A minibinder for a Verrucomicrobiales Lon N-terminal domain

The binder covered two neighbouring surfaces of a Lon N-terminal domain-containing protein from a Verrucomicrobiales bacterium: the face and edge of a β-sheet, and a largely hydrophobic patch of helices and loops. The design was a 76-residue minibinder. All structures and binding outcomes here were computed, and none was tested by experiment.

Target sequence: MLIPGKTPLMILSNATLFPGAILPLHIFEPRYRRMLSDVLESHRMFAIAMRRPGTRREVPMPVACLGVVRVCVGAPDGTSNLLLLGLKRIQCVGAARYKPYRVERVEPLDSTGEEAPEVSGLRDRLLTMVKDGLDQGMNGDLPSALPGMMLQSPVAPPDTVLSGMTAKNGMDILKKLDTAHRLADFVASTLLRNPLERQVVLESLDIKTRLVNVSHFLSMEIERNNMGPEGYS

Starting binder: DDDDDEDLLNLLKSYLYLRELEKKYGKKSKEARKFLFSLRFSTNIFAIDVSKDGFSSNSSFKATFNGKEYDVQILS

Each trial was compared with the parent sequence, meaning the best design up to that point.

The first trial made the change I48S in the binder's second helix, and the variant was predicted to bind more tightly than its parent. Ile48 had rested against the target's Ile173, Leu177 and Phe186. Ser48 gave up that packing and formed a backbone hydrogen bond with target Arg182. A smaller side chain may have let the helix settle closer. I48S was carried forward.

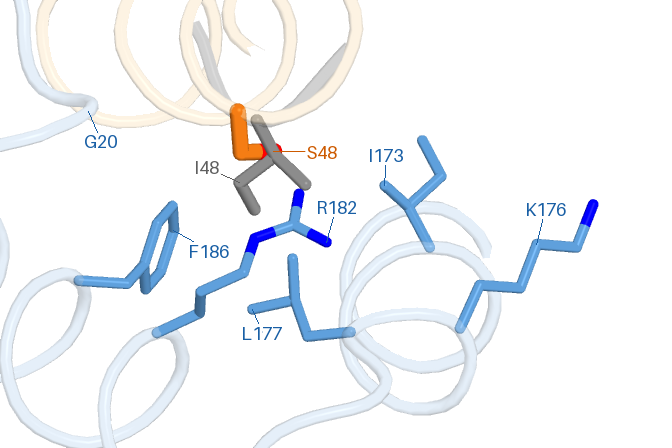
I48S near target Ile173, Leu177, Arg182 and Phe186, with the old side chain in gray, the new one in orange and the target in blue. Here and below, any dashes link polar atoms that lie close in one sampled model; the text counts only contacts that most of the models share.

For N44I with E69F, the predicted affinity declined sharply, and no reliable complex emerged. Binder Asn44 had hydrogen-bonded to the target's Thr190 and Ile22 backbone, whereas Glu69 had only grazed target Pro76. An isoleucine side chain cannot make such bonds, so N44I was the likelier cause, though neither change was tried separately.

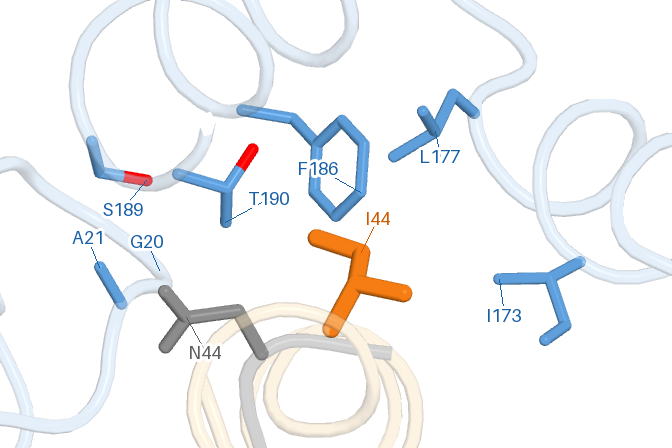
N44I near target Ala21, Phe186 and Thr190.

By the model's reckoning, F41V with N58W gave about as good a binder as the parent sequence. Phe41 had nestled among the target's Leu134, Phe186, Thr190 and Leu191. The smaller valine kept Thr190 and met Gly164 and Met165 instead. Binder Trp58 lay against target Arg44, replacing a hydrogen bond. The new contacts may have offset the losses, and the parent was retained.

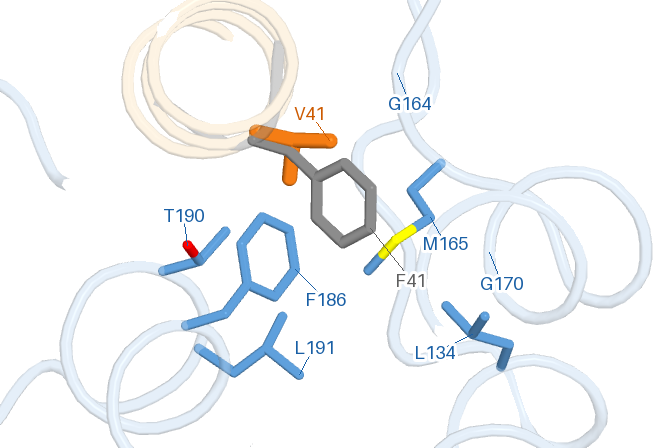
F41V among target Leu134, Met165, Phe186 and Thr190.

L12W, in the first helix, was dropped, with far weaker predicted binding. Leu12 had sat on the target's sheet, touching Val71, Val73, Asn81, Leu82 and Leu83. With tryptophan the binder could not be placed with any certainty, suggesting that the double ring was too bulky for this site.

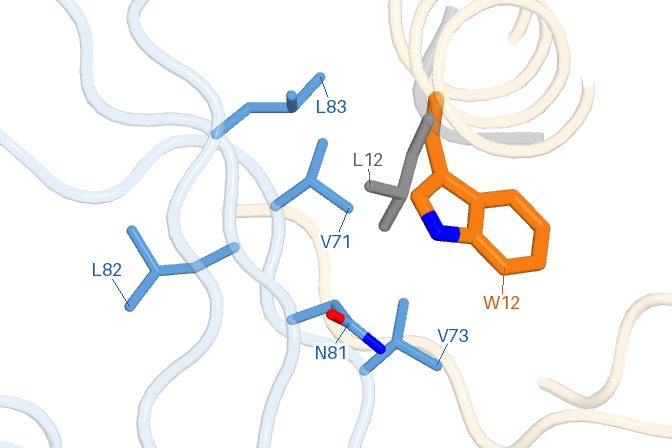
L12W over target Val71, Val73, Asn81 and Leu83.

The L75F variant was expected to bind less tightly than the parent sequence. Binder Leu75 had touched target Arg44 and paired its backbone with Arg70. Phenylalanine kept these contacts and also reached target Leu40 and Val69, but the binder's Asn58 and Gln73 lost their hydrogen bonds to Arg44. The extra packing apparently did not repay that loss.

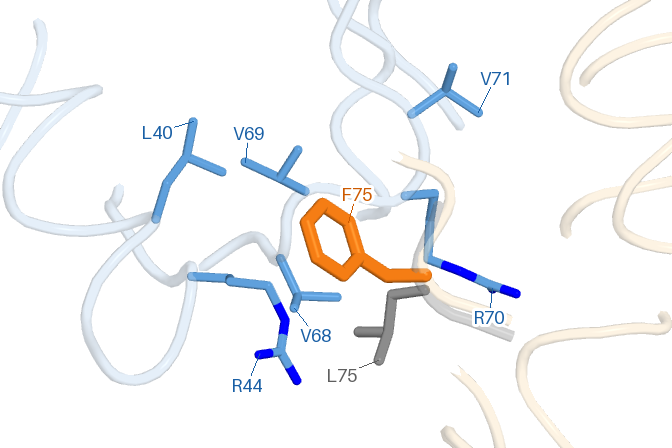
L75F beside target Leu40, Arg44, Val69 and Arg70.

For E20F, the computed affinity fell steeply. Binder Glu20 had only brushed target Pro154, and phenylalanine packed against it. However, the same two hydrogen bonds to target Arg44 disappeared, as did binder Phe55's contact with target Val68. The ring may have disturbed the binder's seating, though the local contact did not explain so large a decline.

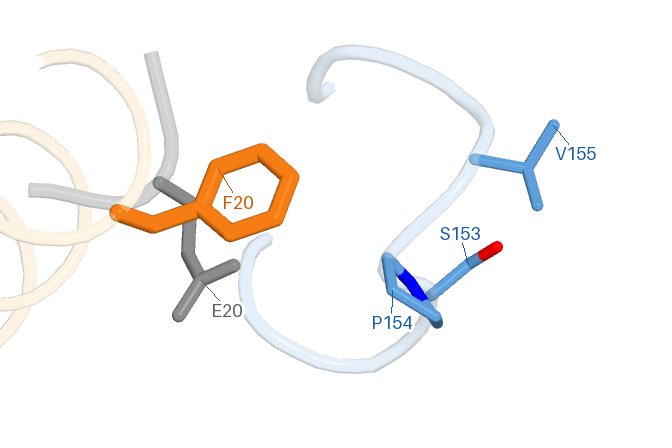
E20F beside target Ser153, Pro154 and Val155.

The model judged K13R with R19K a much weaker binder than its parent. Binder Lys13 had lacked a steady partner, and arginine there reached target Leu151. Arg19 had lain against target His26 and hydrogen-bonded to Asn81, while Lys19 held neither. Both changes preserved charge, so the loss of arginine's flat, hydrogen-bonding tip at 19 was a plausible but unisolated cause.

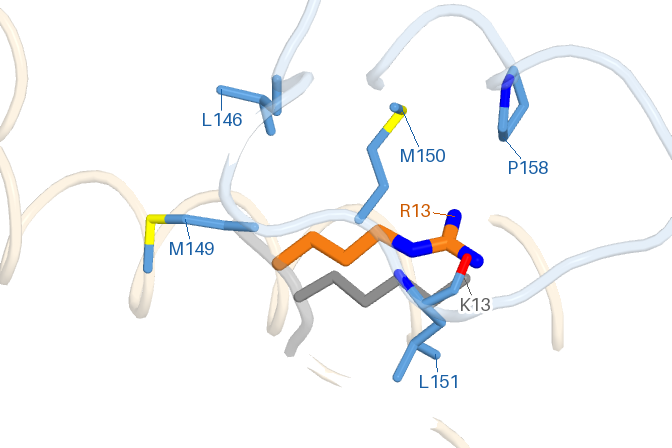
K13R near target Met149, Met150 and Leu151.

L12I with K34S was a keeper, predicted to bind better, and became the parent sequence. Binder Ile12 touched the same target residues as leucine had. Lys34 had skimmed target Asp141, and Ser34 skimmed Asn139. The branched isoleucine may have fitted the sheet more snugly, but the contacts showed no clear reason for the gain, and neither change could be credited alone.

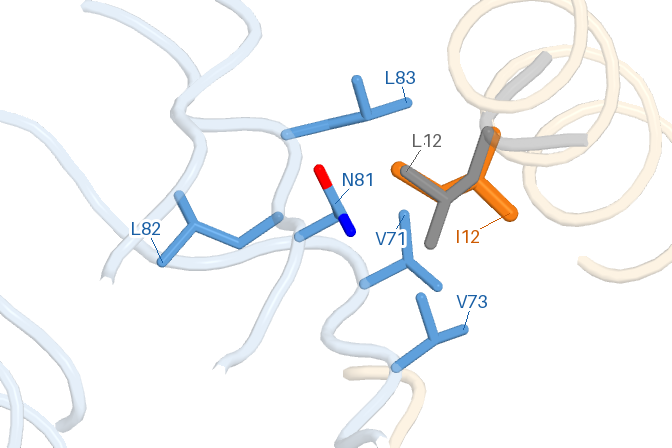
L12I over target Val71, Val73, Asn81, Leu82 and Leu83.

Together, R19Y and F41M were expected to bind far less tightly than the parent sequence. Binder Tyr19 kept arginine's packing and hydrogen bond with target His26, though without the charge. Met41 retained the target's Leu134, Phe186 and Thr190 but lost Met165, Gly170 and Leu191. Poorer filling may have contributed, but valine had been tolerated at 41 in another pairing, so the blame remained uncertain.

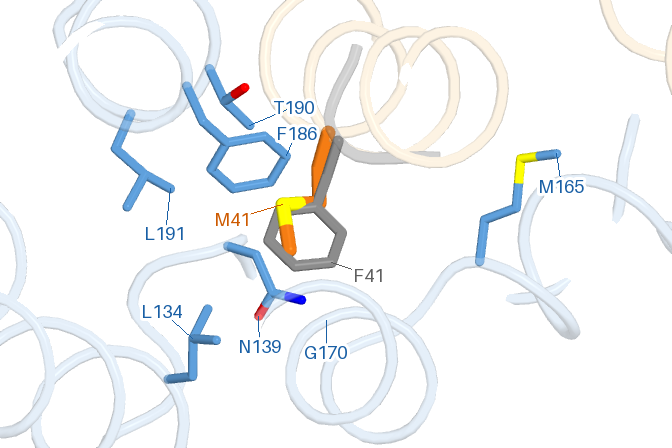
F41M among target Leu134, Met165, Gly170, Phe186 and Leu191.

For I12L with S14L, the modelled affinity dropped heavily. Restoring binder Leu12 left that position's partners unchanged. Ser14 had scarcely reached target Val161, whereas Leu14 pressed on Pro157, Val161 and Met165. Since leucine at 12 had served in earlier parents, crowding at 14 seemed the likelier problem.

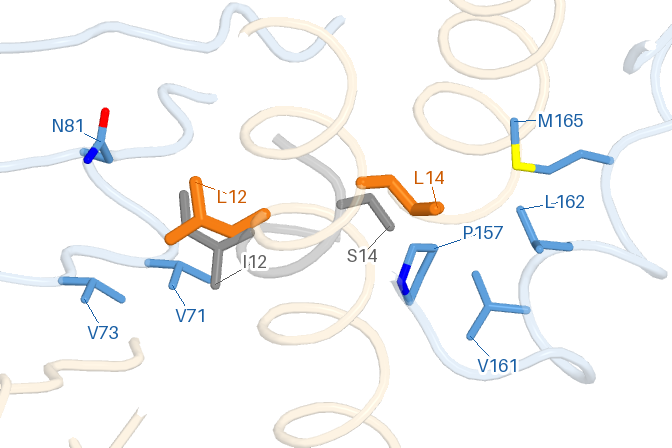
I12L and S14L near target Val71, Val73, Pro157, Val161 and Met165.

By the model's estimate, L8I with Y15F was a far weaker binder than the parent sequence. Ile8 kept target Val71 but lost leucine's contact with Arg70. Phe15, lacking tyrosine's hydroxyl, kept target Pro24 and Leu83 and spread onto Asn81 and Leu82. The binder shifted, and its Ile12 left Asn81, Leu82 and Leu83, suggesting that the pair had unseated the first helix.

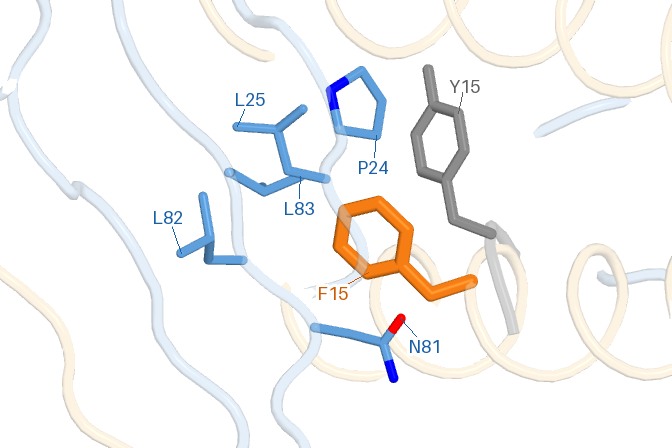
Y15F near target Pro24, Asn81, Leu82 and Leu83.

Y17E brought no real gain or loss in predicted binding. Binder Tyr17 had lain along the target loop from Val155 to Pro158, and glutamate found no lasting partner on that nonpolar stretch. The binder moved and its Ser38 met target Pro143, which may have compensated. The parent kept Tyr17.

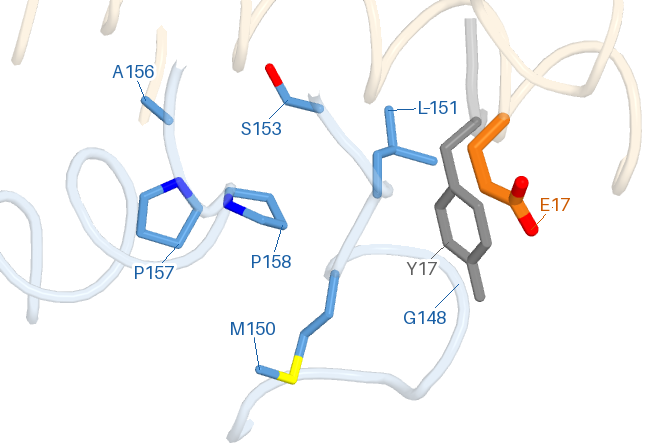
Y17E beside target Ala156, Pro157 and Pro158.

The variant combining L11F and E31R was expected to bind more tightly than the parent sequence. Binder Phe11 only grazed target Leu83, where leucine had grazed Leu83 and Val161. Position 31 had no steady contact before or after. Elsewhere, binder Phe41 gained target Leu142 and binder Asp49 gained Ile173, so the benefit was probably indirect, perhaps through the binder's own packing or charge. Both changes were carried forward.

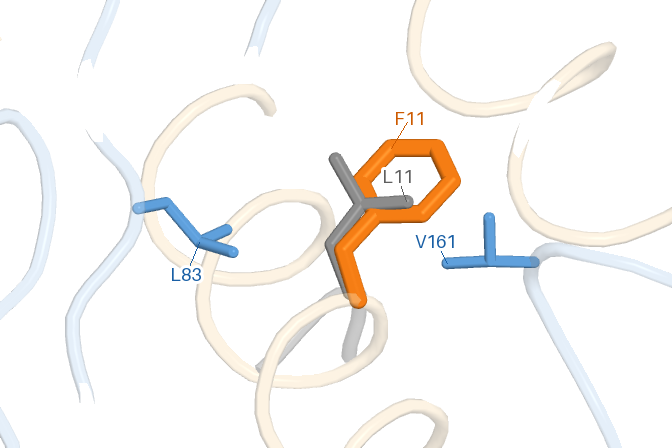
L11F near target Leu83 and Val161.

Y17E was then tried on this new parent, and the predicted affinity declined sharply. Binder Tyr17 had covered the target's Val155, Ala156 and Pro157, and with glutamate no dependable binding arrangement was found. The cost of losing this ring evidently depended on the background: with Phe11 and Arg31 present, the binder may have been less able to shift.

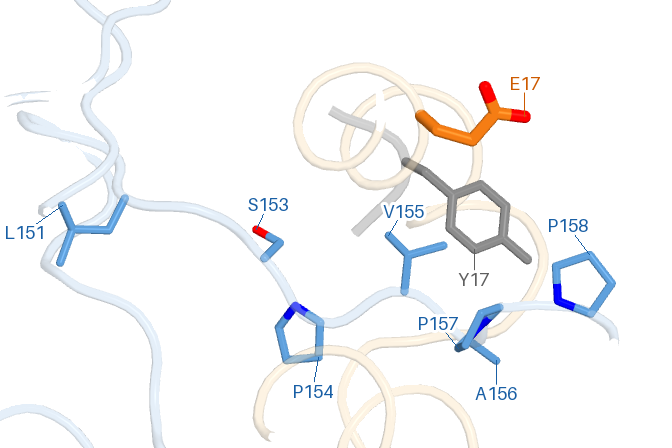
Y17E beside target Val155, Ala156 and Pro157.

The model rated S34M with F65Y about level with the parent sequence. Binder Met34 reached target Leu142, where serine had only skirted Asn139 and Asp141, but binder Phe41 lost Leu142. Position 65 traded target Val73 for Val155 on becoming tyrosine. Hydrophobic contacts seemed merely to have been exchanged, and neither change was kept.

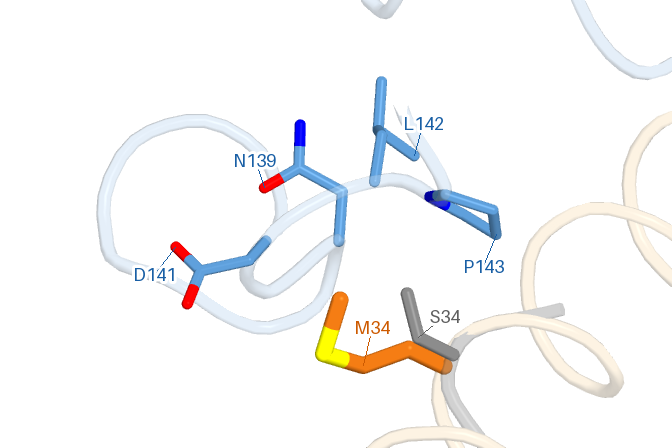
S34M near target Asn139, Asp141 and Leu142.

R31I was neither a gain nor a loss in computed binding, and was left out. Unlike arginine, binder Ile31 packed against the target's Pro143 and Pro147. Meanwhile, the binder's Phe41, Ile45 and Asp49 lost target Leu142, Gly170 and Ile173, respectively, which may have cancelled the new loop contacts.

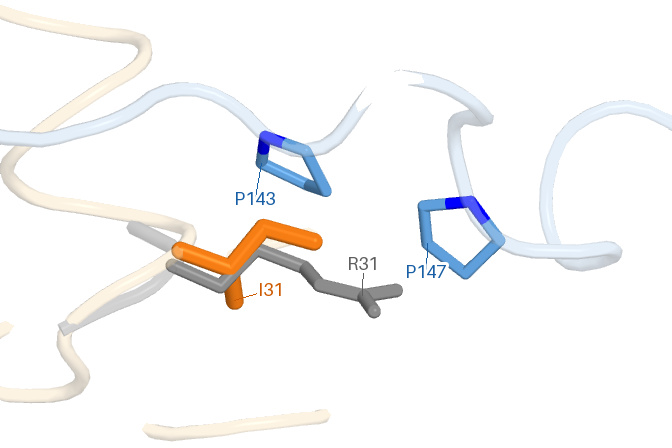
R31I beside target Pro143 and Pro147.

The best design overall carried L11F, L12I, E31R, K34S and I48S. It was predicted to bind far better than the starting design, with a confidently modelled interface.

Final binder: DDDDDEDLLNFIKSYLYLRELEKKYGKKSKRARSFLFSLRFSTNIFASDVSKDGFSSNSSFKATFNGKEYDVQILS

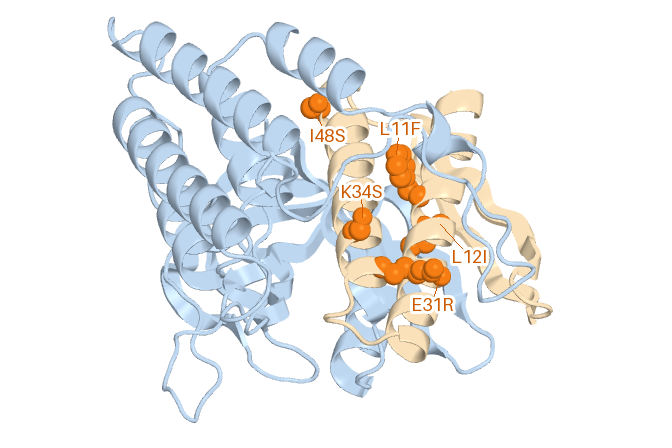
The final complex, with the target in pale blue, the binder in pale orange and side chains that differ from the start as orange spheres.

On the target's sheet, the predictions favored a medium aliphatic side chain at binder position 12, flanked by Leu8 and Tyr15. They also favored binder Arg19 against target His26, and Tyr17 on the proline-rich loop. On the helical patch, the binder's Phe37, Phe41 and Ile45 supplied hydrophobic packing, Asn44 supplied hydrogen bonds to target Ile22 and Thr190, and small serine was preferred to isoleucine at 48. At the sheet's edge, binder Asp71, Gln73 and Leu75 paired backbones with target Gly74, Cys72 and Arg70, while binder Asn58 and Gln73 hydrogen-bonded to target Arg44.

The predictions disfavored tryptophan at binder position 12, phenylalanine at 20 or 75, and glutamate at 17 in the final background. Less certainly, because they came in paired changes, they argued against leucine at 14 and against replacing Asn44 or Arg19. Added hydrophobic contact tended to bring no predicted benefit when it displaced existing packing or hydrogen bonds.